Our target is a bacterial plasmid stabilization system protein: MNLPLIVNPEAEADLADAWAWYDGRRAGLGDVFLERVEEVFARIQQSPGLYAMVFQDLRLERVRRFPYVVVYPVDADQITILAVYHTSRDPRGWQHRA

We start from this nanobody, numbered sequentially along its chain: EVKLVESGGGLVQPGGSLRLSCAASGGFSILAPMGWYRQTPGKQRDLVADIRFSGRANYGDSVKGRFTISRDNTKNTVYLQMNSLKPEDTAVYYCARKDPPYYTGNPEEYIYWGQGTQVTVSS

In silico complex, binder last:
Amino acid sequence: MNLPLIVNPEAEADLADAWAWYDGRRAGLGDVFLERVEEVFARIQQSPGLYAMVFQDLRLERVRRFPYVVVYPVDADQITILAVYHTSRDPRGWQHRA
Amino acid sequence: EVKLVESGGGLVQPGGSLRLSCAASGGFSILAPMGWYRQTPGKQRDLVADIRFSGRANYGDSVKGRFTISRDNTKNTVYLQMNSLKPEDTAVYYCARKDPPYYTGNPEEYIYWGQGTQVTVSS
């Protein structure tokens, strides 16, 4: 059984904000963004330790075709999604969520 | 914890209408569809309708054209407008949130259920 993947409230807010921004640009684009994020979540769950830690115990994975990264630690009992964060923003915004 | 609270059930004559509400608290997942299932005694719970955060909806065949699901994302509330009700719509209606399998680590979906609300369509 794969580790459970838990999306923290701040990351849920990140997703809702990104969805609203993209869907506001073009109807349906927010849903495309969410599909790409789900692909990242599935890949992380399948291979939680694949990517190197980049800040403390946190790892990053890019969202295909969108300028976002998924920020996550991997613990013995679960994977936690701390942030879904625009690559142009100051990384200190997600680093303090750690 | 996720908590789902249904309301709006009751007794109605054939051809009538009811509107169910389901308020969600204790957590929100933009990626988990919410919706309604119904169950008669001795049978499995059947999909009535579900709705994604975007507003895209799916309906069971027996209710298409008569029922409309909608959601208010600011209130975390899902509604089921049931029109042209028939005696065969009589059932306990359950609100549900279906987490994707990767949230739970299981290959099957994990489902949070409300307590259920009775809908009775009878002359």

Let's look at the site. The target's helices supply hydrophobic L15, A16, W19, L34, F41 and A42, along with acidic E12, D31 and E38 and polar Q45. Its strand residues L5 and V7 add more nonpolar surface, and M1 to P4 form a loop.

All structures and binding effects here are model predictions, and experiments might tell a different story. We compare each mutant with the reference, our best design so far. At first that is the starting nanobody, which cannot be placed reliably on the target.

## Mutant 1: positions 53 and 105

We begin with binder substitutions F53→Y in CDR2 and G105→A in CDR3, and predicted affinity is about the same. Adding a hydroxyl and a methyl group leaves the placement uncertain, so we have no contacts to interpret. The reference stays.

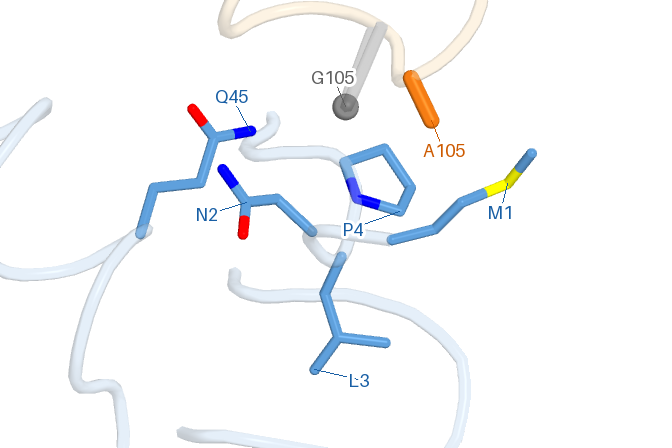
G105→A near target N2, P4 and Q45, with the old side chain gray, the new one orange and target residues blue. Throughout, dashed lines are the polar contacts of just the one model drawn; the text goes by what most predictions agree on, which may be fewer bonds.

## Mutant 2: positions 53 and 98

Pairing F53→Y with K98→R gives a large predicted gain. The nanobody now has a defined position, with its Y53 against target W19, ring beside ring. R98, in CDR3, makes no lasting target contact.

Can we credit the tyrosine? Not by itself, since mutant 1 has it too. Arginine may help indirectly, or the earlier alanine may mask a benefit. Both substitutions enter the new reference.

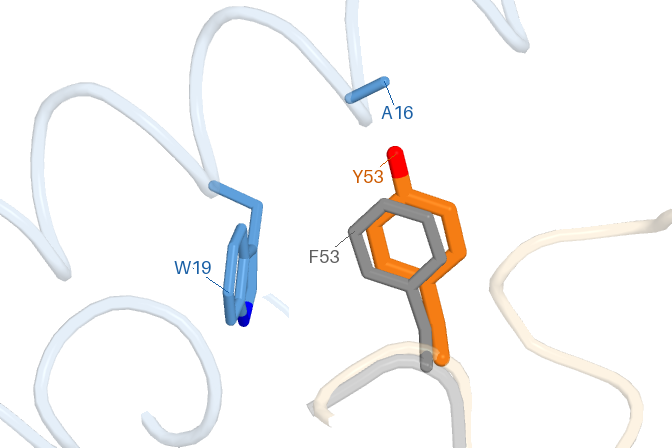
F53→Y beside target A16 and W19.

## Mutant 3: positions 28, 30 and 56

Together, F28→L, I30→F and R56→K are predicted to be very damaging. In the reference, binder I30 nestles against target L15, A16 and L34, and a backbone hydrogen bond links it to target E12. F28 only grazes that glutamate, and R56 has no regular partner. The mutant has no reliable placement. Perhaps a ring is too bulky at position 30, although the other substitutions may contribute.

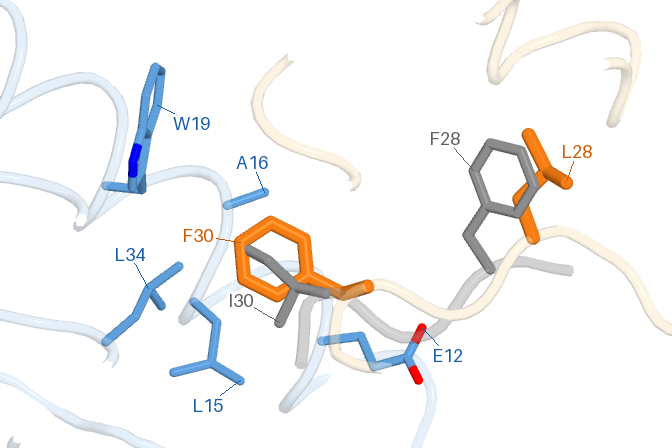
I30→F and F28→L with target E12, L15, A16, W19 and L34.

## Mutant 4: positions 30 and 103

With I30→Y and Y103→F, predicted affinity is far lower, and the binding mode becomes uncertain. The reference's Y103 lies against target L5 and V7 and pairs its backbone with that of L5. Phenylalanine could in principle do both, so suspicion again falls on a ring at position 30, without ruling out the lost hydroxyl at 103.

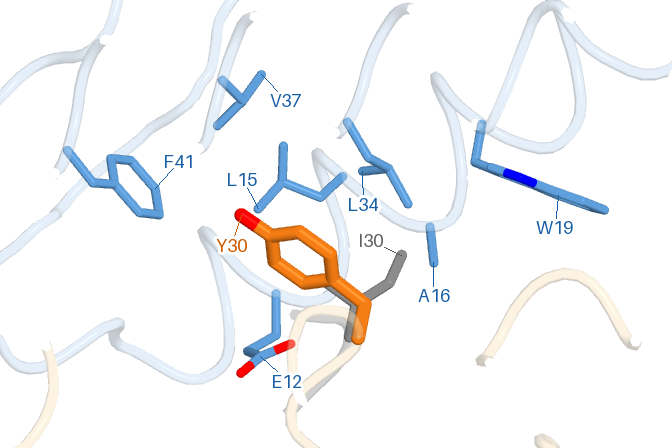
I30→Y among target L15, A16, W19, L34 and F41.

## Mutant 5: positions 30, 31 and 105

Next come I30→V, L31→F and G105→A, a large predicted loss with no dependable placement. Binder L31 normally rests on target L34, E38 and F41, while G105 skims the target's N-terminal loop and Q45. Shrinking one CDR1 side chain and enlarging its neighbor keeps both hydrophobic but may spoil their joint fit. The alanine could also play a part.

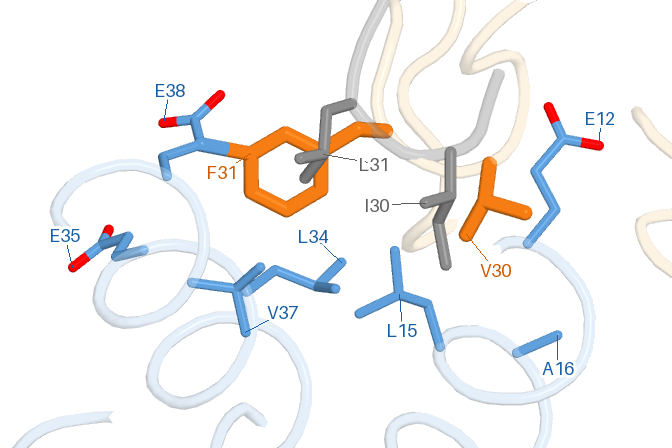
L31→F and I30→V with target L15, A16, L34 and E38.

## Mutant 6: positions 31, 56 and 104

The combination L31→V, R56→H and T104→F is predicted to be strongly damaging, and the complex is no longer well defined. Valine may fall short of the target surface that leucine covers at L34, E38 and F41. Equally, phenylalanine may not fit where binder T104 just brushes target N2 and P4.

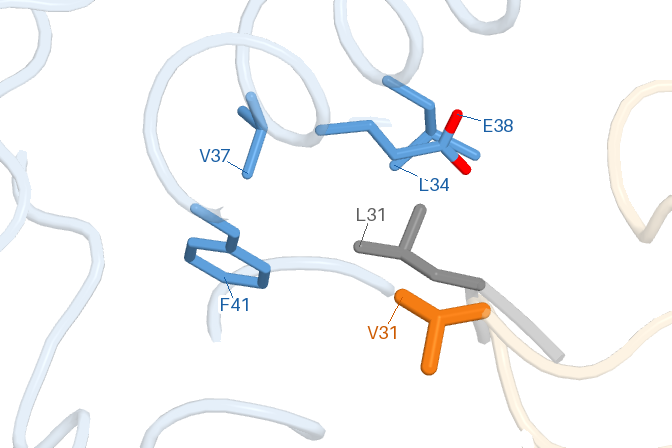
L31→V facing target L34, V37, E38 and F41.

## Mutant 7: positions 102 and 107

Now take Y102→F with P107→G: predicted affinity is higher. Binder residue 102 gives up its hydrogen bond to target E38 but keeps its ring against E38, F41 and A42, and gains a backbone hydrogen bond to Q45.

Position 107 has no stable contact before or after. Nearby, however, binder G105 now pairs backbones with target N2, and binder N106 meets target M1. Replacing rigid proline with glycine may let CDR3 settle differently, though we cannot divide the credit. We carry both substitutions forward.

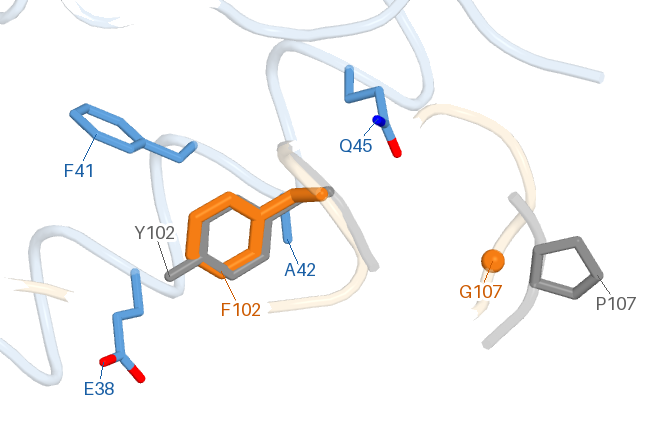
Y102→F and P107→G, shown with target E38, F41, A42 and Q45.

## Mutant 8: positions 56 and 104

R56→K and T104→S are predicted to be tolerated, with little net change. In the current reference, R56 forms a salt bridge with target D31, which lysine hardly reaches. Serine, like threonine, only brushes target P4 and Q45, and binder N106 loses its contact with target M1. Neither lost interaction seems essential. We keep the existing reference.

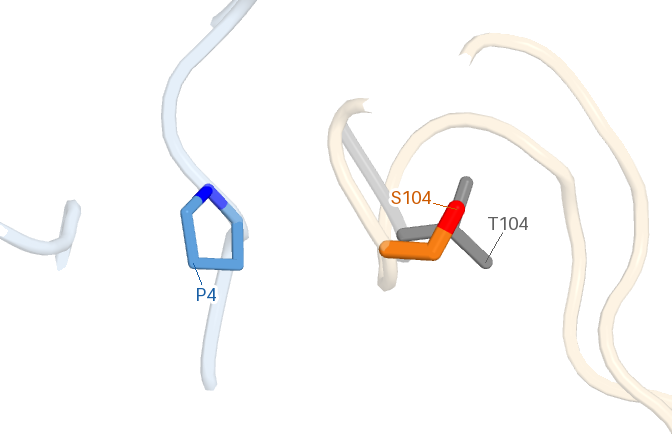
T104→S next to target P4.

## Mutant 9: positions 31 and 103

For L31→W with Y103→M, we see a large predicted loss and no trustworthy placement. Tryptophan may overfill leucine's space against target L34, E38 and F41. Methionine, meanwhile, puts a flexible chain where a flat ring covers target L5 and V7. Either could be responsible.

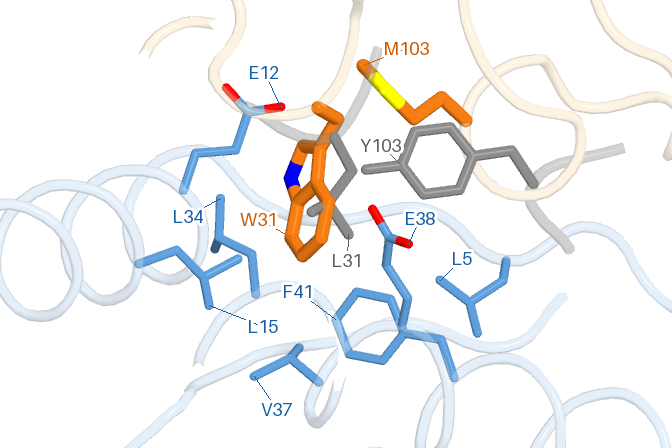
L31→W and Y103→M with target L5, L34, E38 and F41.

## Mutant 10: positions 53 and 101

Predicted affinity is much lower with Y53→L and P101→Y, and the nanobody's position becomes unclear. Leucine removes the aromatic partner of target W19. Binder P101 makes only glancing contact with target Q45, but proline restricts the backbone and may help present the rings at 102 and 103.

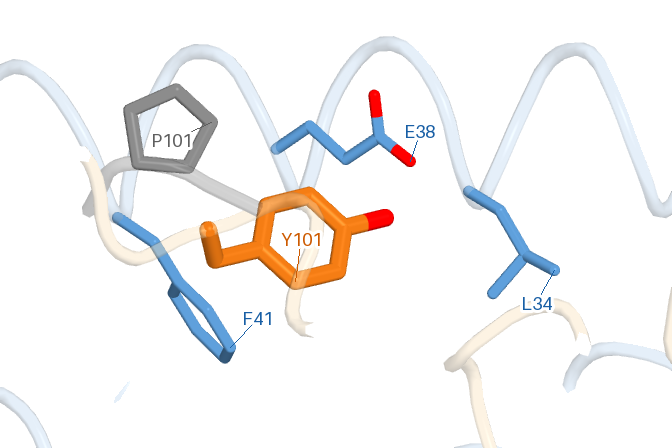
P101→Y, laid onto the reference pose, with target L34, E38 and F41.

## Mutant 11: positions 30 and 103

What about I30→Q and Y103→R? They are predicted to be severely damaging, leaving no clear binding mode. Both original side chains cover nonpolar target surface, I30 at L15, A16 and L34, and Y103 at L5 and V7. Burying an amide or a charge there would probably cost interactions with water and return little.

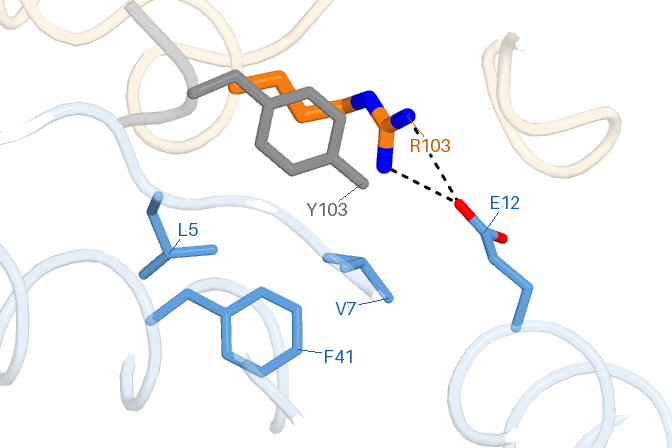
Y103→R near target L5, V7, E12 and F41.

## Mutant 12: positions 29 and 56

S29→I plus R56→Y brings a large predicted loss, again without a convincing placement. Isoleucine lacks the hydroxyl of S29, which hydrogen-bonds to target E12, and tyrosine cannot form a salt bridge with target D31. Recall, though, that mutant 8 gives up that bridge at little predicted cost. The shape of the newcomers may matter more than the missing bonds.

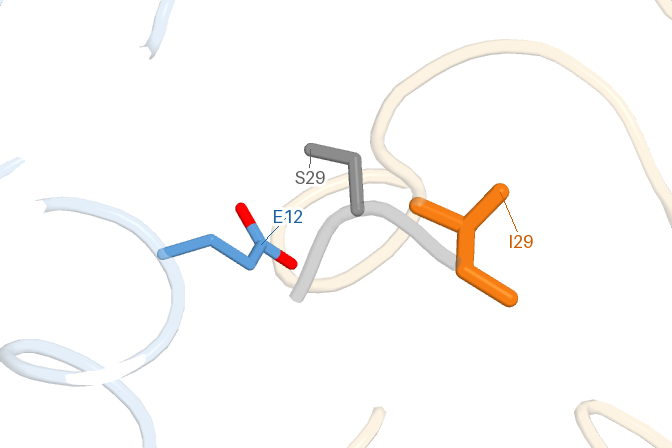
S29→I beside target E12.

## Mutant 13: positions 33, 56 and 104

Combining P33→V with R56→K and T104→S is predicted to be advantageous. The latter two are roughly neutral in mutant 8, so valine makes the difference in this background. Yet position 33 has no persistent target contact with either residue, which suggests an effect on loop shape.

Binder F28 now leans on target E12, while S29 loses its hydrogen bond there. The backbone pairing with target L5 passes from binder Y103 to F102. Target Q45 gains packing from F102 and a backbone hydrogen bond from S104, and the salt bridge to target D31 disappears. This triple mutant becomes the reference.

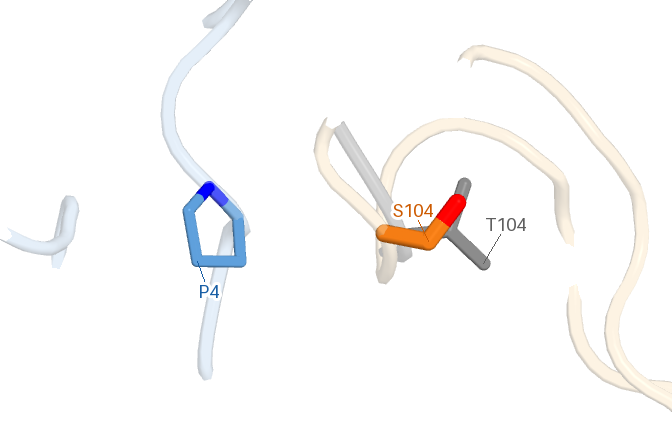
T104→S alongside target P4.

## Mutant 14: positions 53 and 105

With Y53→I and G105→H, predicted affinity is far lower. Isoleucine still touches target W19. Histidine contacts target P4 and hydrogen-bonds to the backbone of target N2, replacing glycine's backbone-to-backbone bond. These contacts do not readily explain so large a drop; an aromatic ring at 53 or glycine's flexibility at 105 may matter.

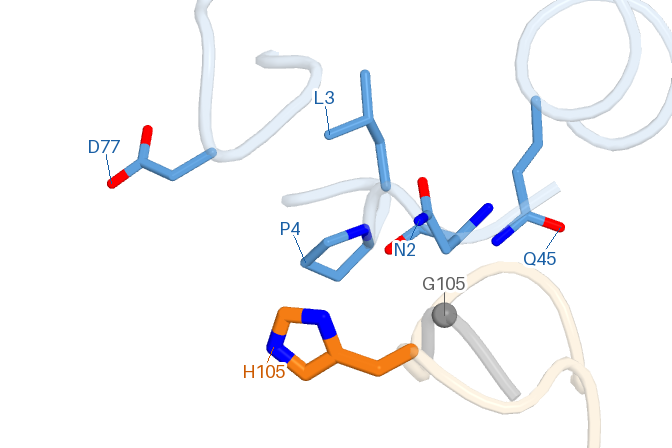
G105→H with target N2, L3, P4, Q45 and D77.

## Mutant 15: positions 54 and 104

Two serine substitutions, S54→I and S104→I, produce a large predicted loss and an unresolved placement. In the reference, S54 sits against target W19 and hydrogen-bonds to target D31, while S104 has its backbone bond to target Q45. Isoleucine brings branched bulk and no hydroxyl, which could be awkward at either spot.

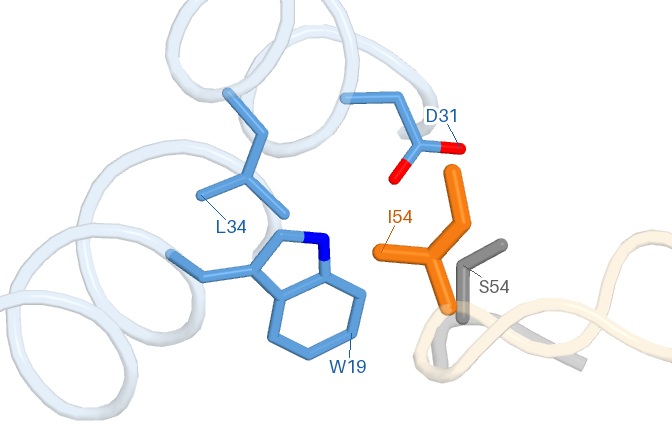
S54→I, laid onto the reference pose, with target W19, D31 and L34.

## Mutant 16: positions 29, 105 and 110

The set S29→N, G105→S and Y110→I is predicted to be damaging, though less severely. Binder residue 29 still grazes target E12, 105 keeps its backbone pairing with target N2, and 110 still has no regular partner. F102 even adds packing against target L5. The contacts leave this result unexplained.

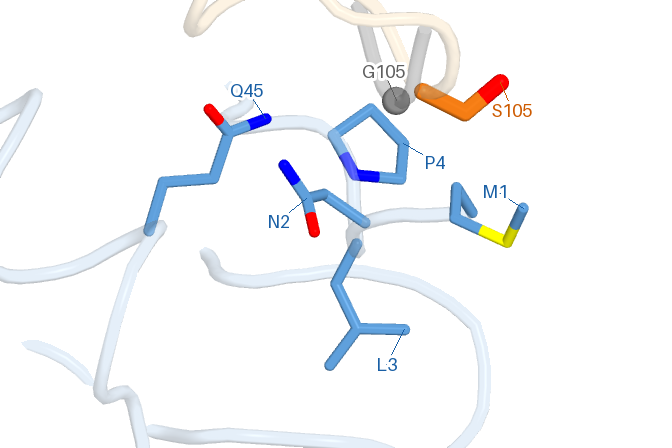
G105→S near target M1, N2, L3, P4 and Q45.

## Mutant 17: positions 101 and 102

P101→N and F102→L give a large predicted loss. The reference's F102 spans target E38, F41, A42 and Q45, with backbone bonds to L5 and Q45, whereas leucine merely skims target L5 and I6. Residue 101 shifts its faint contact from target Q45 to L5 and F41. Binder S104 loses its bond to Q45, although S29 regains one to target E12. CDR3 appears to slip, perhaps for want of the ring, the proline or both.

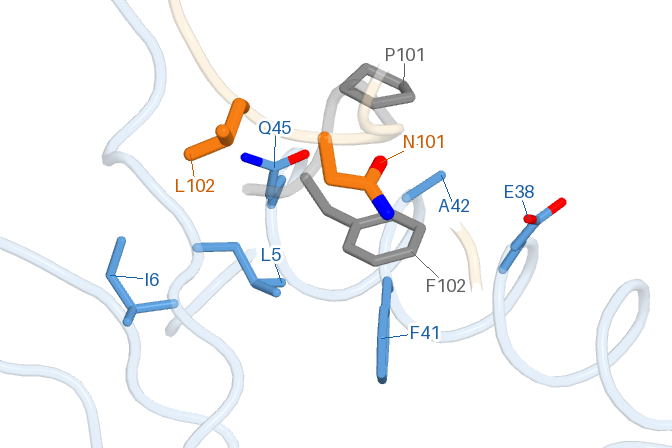
F102→L and P101→N, with the old binder laid onto the new pose, near target L5, I6, E38, F41 and Q45.

## What this target wants

Our best design is mutant 13, with predicted affinity far above the start: EVKLVESGGGLVQPGGSLRLSCAASGGFSILAVMGWYRQTPGKQRDLVADIRYSGKANYGDSVKGRFTISRDNTKNTVYLQMNSLKPEDTAVYYCARRDPPFYSGNGEEYIYWGQGTQVTVSS

It carries P33→V, F53→Y, R56→K, K98→R, Y102→F, T104→S and P107→G, and its interface is modelled with confidence.

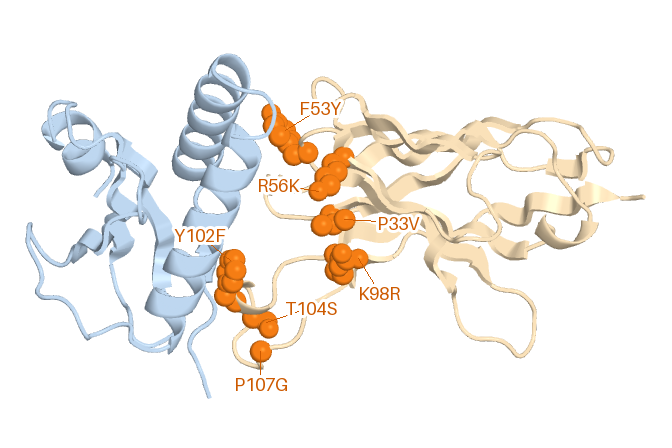
The final complex, with the target pale blue, the binder pale orange and side chains that differ from the start as orange spheres.

So what do the predictions favor? In CDR1, they favor medium-sized aliphatic side chains: I30 against target L15, A16, W19 and L34, and L31 against target L34, E38 and F41, with F28 resting on target E12. In CDR2, they favor aromatic Y53 and small, polar S54 at target W19, with the serine also bonding to target D31.

In CDR3, they favor two rings, F102 on the target helix from E38 to Q45 and Y103 on target L5 and V7, followed by small residues. Backbone hydrogen bonds secure this stretch: binder F102 to target L5 and Q45, S104 to target Q45, and G105 to target N2. Positions without direct contact deserve attention too, as V33 shows, while a salt bridge from position 56 appears dispensable.

Our warnings come from combined substitutions, so each is tentative. The predictions favor avoiding rings or polar groups at binder position 30, size changes at 31, nonaromatic residues at 53, 102 and 103, and added bulk at 29, 54, 104 and 105.